Student: The target is the CBM2 domain of endo-1,4-beta-xylanase A from Streptomyces sp.

Target sequence: SPAPGGNCTATYRVTSQWQGGFTAEITVGNDHTAPITGWTVTWTLSSGQSISHMWNGNLTVNGQDVTVRDVGYNGTLGGNGSTTFGFQGEGVADTPADVTCTPG

Starting minibinder: MKIEVKIELDKSKEENKEIFEKAAEEVREELKKVDDELAEVTMEININGRKLRFKFHKGSLEQVIKAVRDIILKLQ

Co-folded model of the target and the binder:
Amino acid sequence: SPAPGGNCTATYRVTSQWQGGFTAEITVGNDHTAPITGWTVTWTLSSGQSISHMWNGNLTVNGQDVTVRDVGYNGTLGGNGSTTFGFQGEGVADTPADVTCTPG
Amino acid sequence: MKIEVKIELDKSKEENKEIFEKAAEEVREELKKVDDELAEVTMEININGRKLRFKFHKGSLEQVIKAVRDIILKLQ
Repeated sequence: SPAPGGNCTATYRVTSQWQGGFTAEITVGNDHTAPITGWTVTWTLSSGQSISHMWNGNLTVNGQDVTVRDVGYNGTLGGNGSTTFGFQGEGVADTPADVTCTPG
Repeated sequence: MKIEVKIELDKSKEENKEIFEKAAEEVREELKKVDDELAEVTMEININGRKLRFKFHKGSLEQVIKAVRDIILKLQ
């Protein structure tokens, strides 16, 4: 199958944690020279996790499947550009095995 | 444009809520003066020794405020 047409990356980082909660930030990057317009990041929540608040991203959750879209102003990434979004999670923090970024 | 905000919350839960509300209002007022709607804000909040860091644009300020209010209540 063909590689994704646009090229974006998503790097998930737990930024703080306490009993029953955590915060995380995702860096969305364009590691190529061609700009991308719009991005969508997806990952799967671990058992017992939920998201209570989000900033810099438009959140949709279906079961454990998380989808985050750009908020407009942060959707256009020039070559080697990046942006971030973040969230407050409930449960035990971990780093998902797969975090997927798709242009558009 | 990049803006840094630092907030120290080193009191009781009840007092920290009040201190944060005052700080949040000051941030709102300062951001009204910024013409760049895409200004990036880095907010560092120390809640009784636990450091939290939030990066967001001006337009997401209220979402961050909601998160911090909730964290202040839940941190024990």

All structures and outcomes here are predictions, with nothing measured.

What happens if the binder takes R to H at position 50, F to S at position 56, I to Q at position 71 and K to N at position 74?

Tutor: The variant ranks far lower than the start and cannot be placed reliably on the target. Originally, binder R50 and I71 lie against target W18, and binder K74 forms a salt bridge with target E90. Disturbing both packing and charge pairing may be responsible.

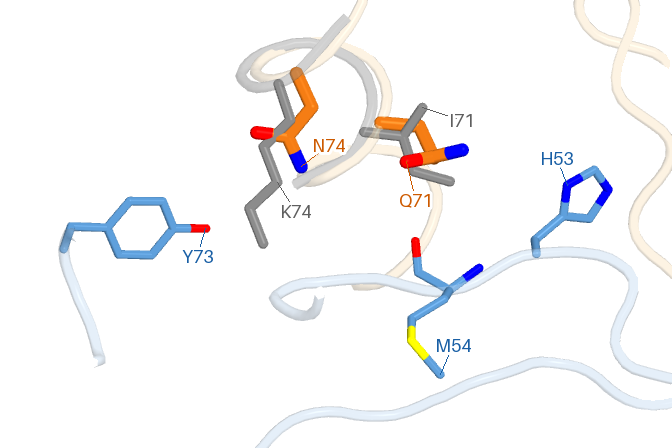
I to Q at position 71 and K to N at position 74 appear with the old binder overlaid on the new pose, old side chains gray, new ones orange, and target H53, M54 and Y73 blue. In every panel, a dashed line is a polar contact in that particular model; a bond that most other predictions lack is treated as absent in the text.

Student: What about K to S at position 55, S to I at position 60, K to S at position 66 and D to Y at position 70?

Tutor: This ranks far worse, with no dependable pose. The binder's S60 and D70 hydrogen-bond to target N56 and Q88, respectively. Isoleucine lacks serine's hydroxyl and tyrosine is much bulkier than aspartate, so either could disrupt those bonds.

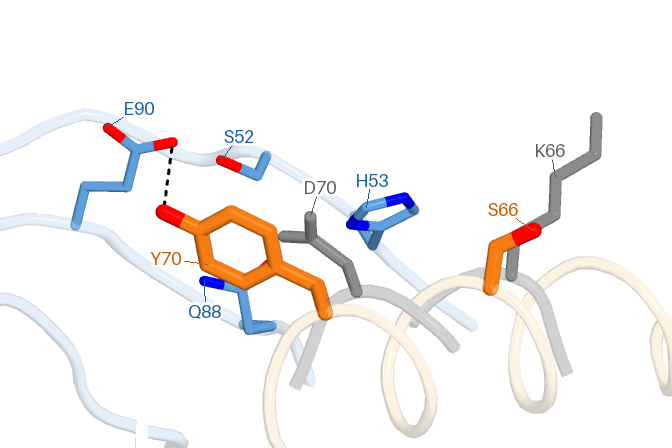
D to Y at position 70 and K to S at position 66, with target H53, Q88 and E90.

Student: And H to W at position 57, A to E at position 67, D to L at position 70 and K to R at position 74?

Tutor: The set is predicted to be strongly deleterious, leaving the binder's placement uncertain. Its small A67 normally nestles against target H53 and W55, where glutamate may fit poorly, though all four substitutions alter contact residues.

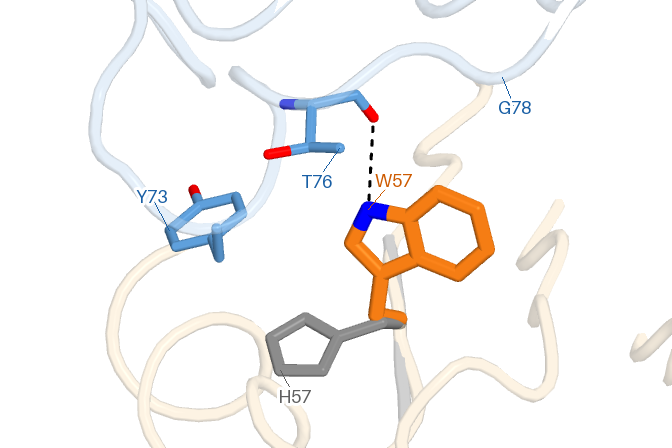
H to W at position 57, overlaid on the new pose, with target Y73, T76 and G78.

Student: How does F to P at position 56 fare?

Tutor: It ranks higher and becomes the best design so far. Either residue only grazes target W55 and N56, but binder K55 switches its backbone hydrogen bond from target E25 to N56. Binder E37 and L38 gain contacts with target Y73 and N74, while binder S60 loses a bond to target N56. Proline restricts the backbone and may favor a loop shape that suits this surface.

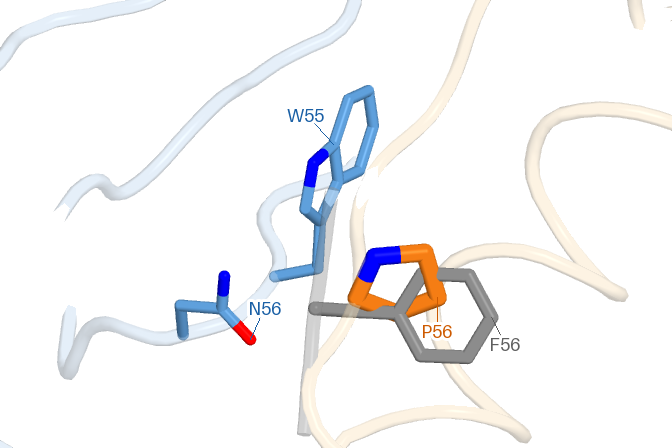
F to P at position 56, with target W55 and N56.

Student: Building on that, what does S to Q at position 60 do?

Tutor: It is predicted to be neutral and is not kept. Glutamine preserves serine's hydrogen bond to the backbone of target N56 while giving up packing against target W55. Either polar side chain seems adequate.

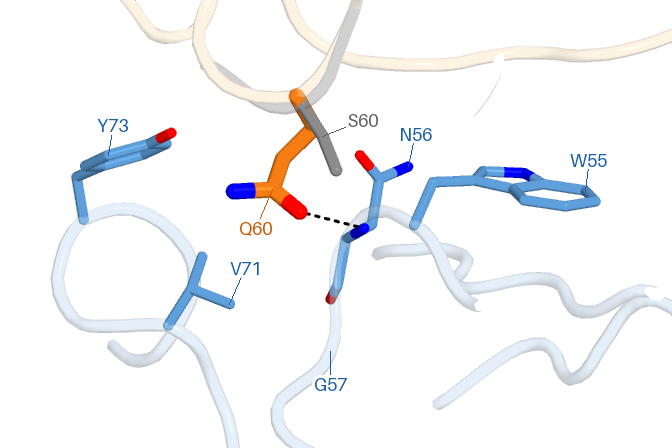
S to Q at position 60, with target W55, N56 and Y73.

Student: What about K to G at position 33, K to T at position 55, K to E at position 66 and R to E at position 69?

Tutor: That variant ranks lower. Binder T55 retains the backbone bond to target N56, but binder L38 loses contact with target Y73 and N74. The other substituted positions have little or no target contact, so indirect effects, such as glycine loosening a helix, are possible.

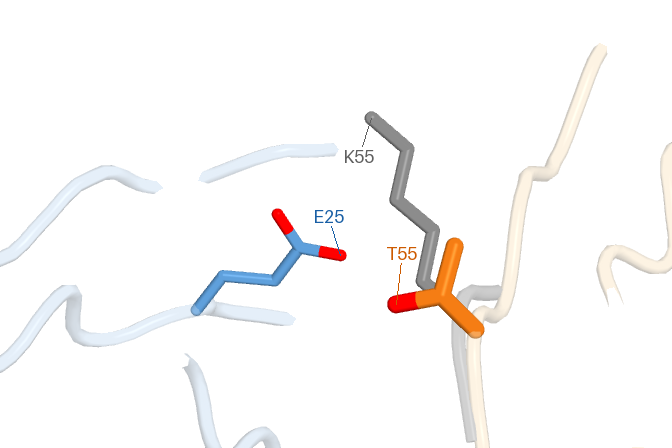
K to T at position 55, with target E25.

Student: And E to P at position 37?

Tutor: The ranking is about the same, so E37 stays. Both residues rest against target Y73, suggesting that this contact needs no negative charge.

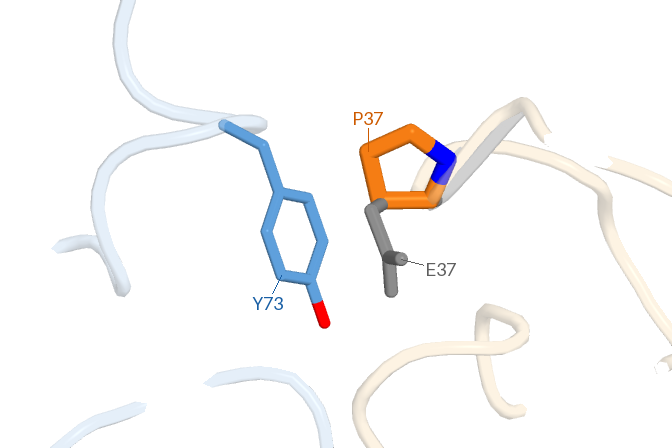
E to P at position 37, with target Y73.

Student: What comes of K to E at position 32, E to F at position 44, K to S at position 55 and P to F at position 56?

Tutor: Together they are predicted to be harmful. The backbone bond from binder position 55 returns from target N56 to E25, and the packing gained with proline disappears. That reversal points to losing P56, without isolating it.

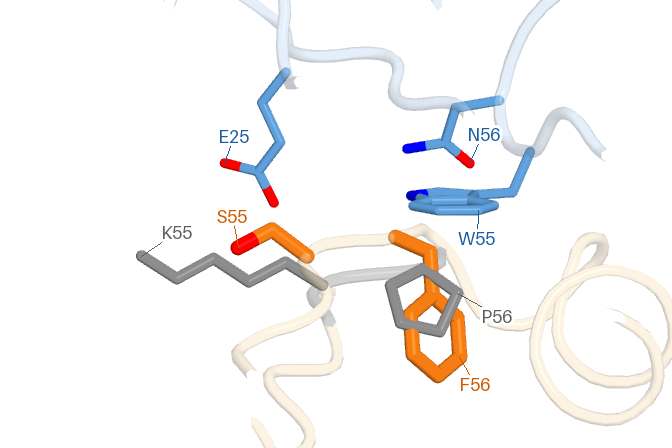
K to S at position 55 and P to F at position 56, with target E25, W55 and N56.

Student: How about K to G at position 11, K to T at position 55, G to A at position 59 and K to R at position 66?

Tutor: It ranks worse. Binder T55 adds a hydrogen bond to target E25 and binder A59 meets target Y73, but binder E37 and R50 lose their packing against target Y73 and W18. Those losses may outweigh the gains.

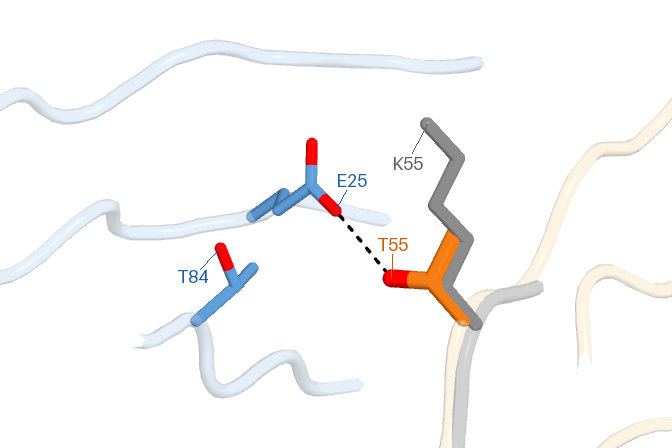
K to T at position 55, with target E25 and T84.

Student: What does K to N at position 74 do alone?

Tutor: It ranks far lower, and no reliable pose emerges. Asparagine is short and uncharged, so it cannot replace lysine's salt bridge to target E90. That pairing appears to be an anchor, and its loss could suffice to explain the first variant.

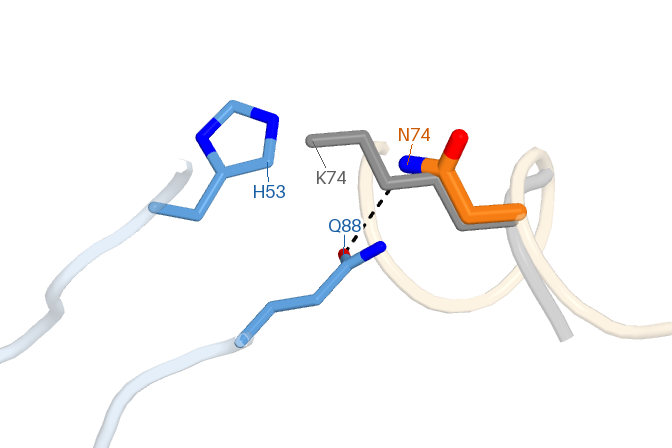
K to N at position 74, overlaid on the new pose, with target H53 and Q88.

Student: And E to F at position 44, G to A at position 59, S to Q at position 60 and L to I at position 75?

Tutor: This ranks better, and all four carry forward into the best design so far. Binder A59 puts a methyl against target Y73, which glycine hardly reaches, and binder R53 gains a salt bridge to target E25. Binder Q60 and I75 maintain contacts with target N56 and W18, while binder F44 has no steady target partner. The new contacts plausibly help, but no single substitution can take the credit.

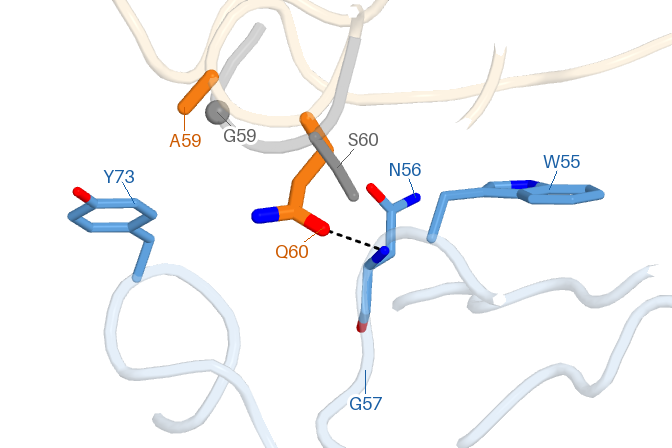
S to Q at position 60 and G to A at position 59, with target W55, N56 and Y73.

Student: What about D to K at position 10, E to R at position 18, D to K at position 35 and E to P at position 37?

Tutor: They are predicted to be harmless, but are not adopted. Only P37 among them contacts the target, at Y73. Added packing elsewhere may offset a lost backbone bond between binder K51 and target S16.

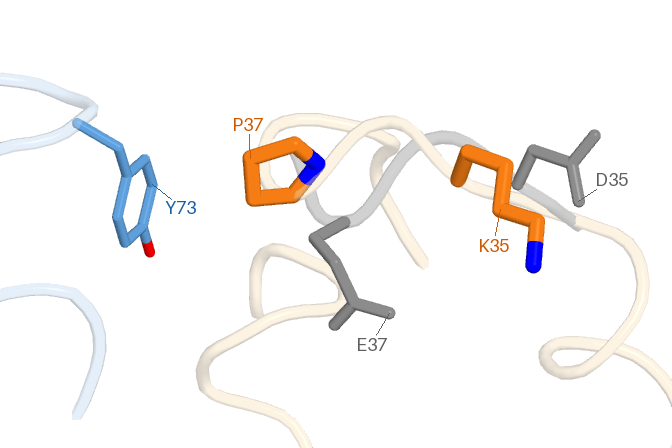
E to P at position 37 and D to K at position 35, with target Y73.

Student: How do D to N at position 10, P to F at position 56, Q to A at position 60 and K to R at position 66 fare?

Tutor: The variant ranks lower. Target N56 loses hydrogen bonds from binder positions 55, 57 and 60, and the salt bridge to target E25 goes too. Alanine has no polar side chain, and removing proline may relax the loop.

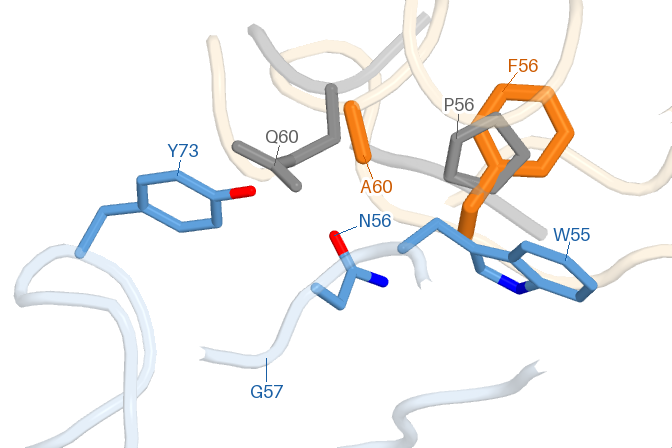
Q to A at position 60 and P to F at position 56, with target W55, N56 and Y73.

Student: And E to I at position 30, E to P at position 37, L to A at position 38 and K to P at position 51?

Tutor: This ranks slightly higher, making it the best design so far. Binder A38 still lies against target Y73, which binder P37 only brushes. Binder P51 gives up the backbone bond to target S16, and I30 makes no steady target contact. The contacts do not explain the small gain.

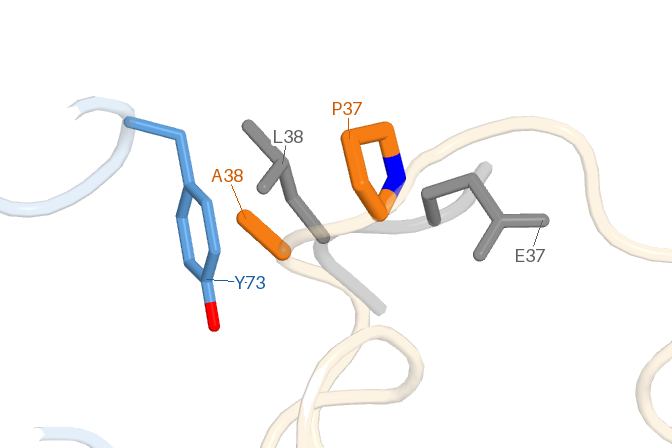
L to A at position 38 and E to P at position 37, with target Y73.

Student: What follows from A to I at position 38, Q to M at position 63, A to R at position 67 and K to S at position 74?

Tutor: The combination is predicted to be very harmful, with no trustworthy placement. Serine cannot form the salt bridge to target E90, and arginine may crowd target H53 and W55, where alanine fits.

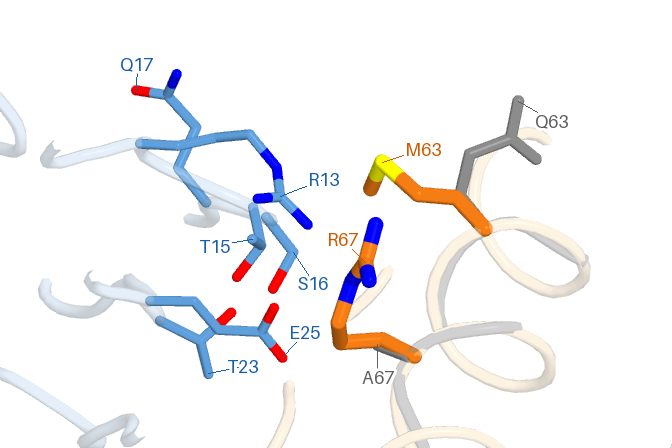
A to R at position 67 and Q to M at position 63, overlaid on the new pose, with target S16, Q17 and E25.

Student: What about I to Y at position 71?

Tutor: It ranks far worse, and the pose becomes uncertain. Binder I71 sits against target W18 and Q88, a space that probably cannot accommodate tyrosine's large ring.

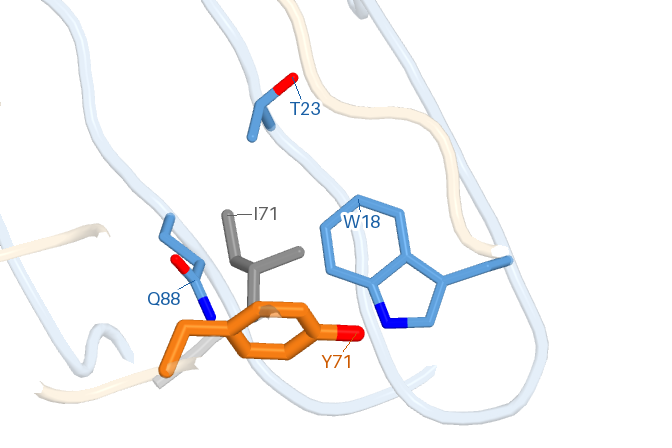
I to Y at position 71, with target W18, T23 and Q88.

Student: And P to E at position 37, K to P at position 55, Q to G at position 60 and K to E at position 66?

Tutor: That ranks far lower. Binder P55 keeps a backbone bond to target N56, but G60 loses glutamine's bond to that residue. Target Y73 also loses binder A38's packing and binder H57's hydrogen bond. New contacts with target T83 and T84 apparently do not compensate.

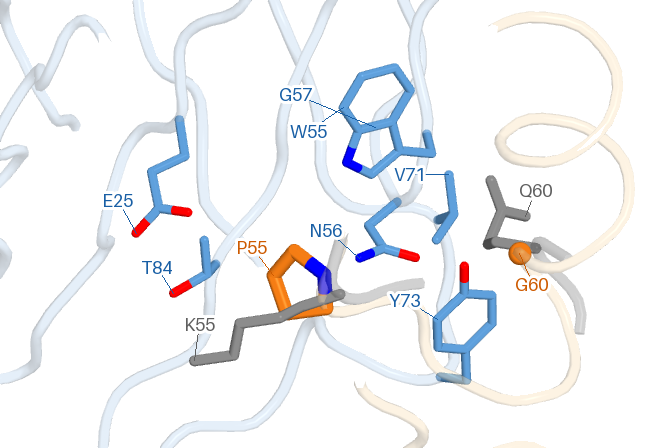
K to P at position 55 and Q to G at position 60, with target N56, Y73 and T84.

Student: How about P to V at position 37, L to Y at position 52, P to H at position 56 and I to L at position 71?

Tutor: These are predicted to be strongly deleterious, and the binder has no reliable position. Histidine removes the proline constraint near target N56, and leucine branches differently from the isoleucine touching target W18. Either could matter, as could the bulkier Y52.

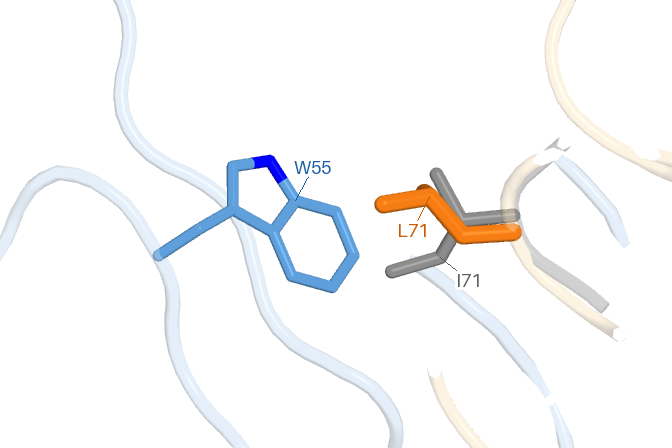
I to L at position 71, overlaid on the new pose, with target W55.

Student: Which design is best overall?

Tutor: The one combining P56, then F44, A59, Q60 and I75, then I30, P37, A38 and P51. It ranks far higher than the start, with a confidently predicted interface.

Final sequence: MKIEVKIELDKSKEENKEIFEKAAEEVREILKKVDDPAAEVTMFININGRPLRFKPHKAQLEQVIKAVRDIILKIQ

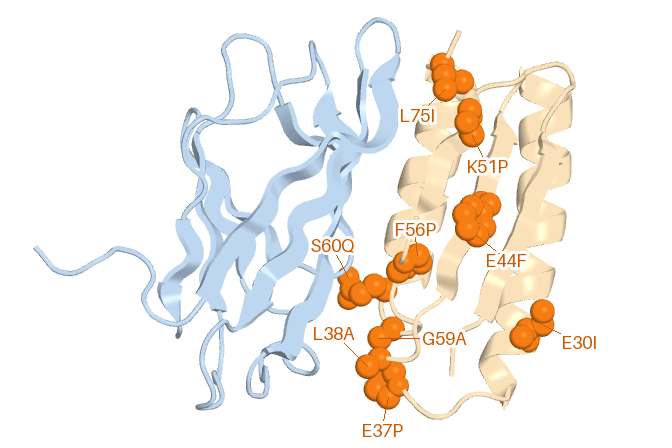
The final complex, with the target pale blue, the binder pale orange and side chains that differ from the start as orange spheres.

Student: What does this target want from a binder?

Tutor: The predictions favor covering its exposed aromatic rings. Binder R50, I71 and I75 meet target W18; binder F54, Q63, V64 and a small A67 meet target W55; and binder A38, H57 and A59 meet target Y73.

Around that packing, they favor binder K74 and R53 opposite target E90 and E25, with binder D70 bonding to target Q88. Near target N56, they prefer a binder loop with proline at position 56, backbone bonds from positions 55 and 57, and serine or glutamine at position 60.

The clearest things to avoid are losing the lysine at position 74 and putting a large ring at position 71. Large charged residues at position 67, and alanine or glycine at position 60, also look unfavorable, though they appear only alongside other substitutions.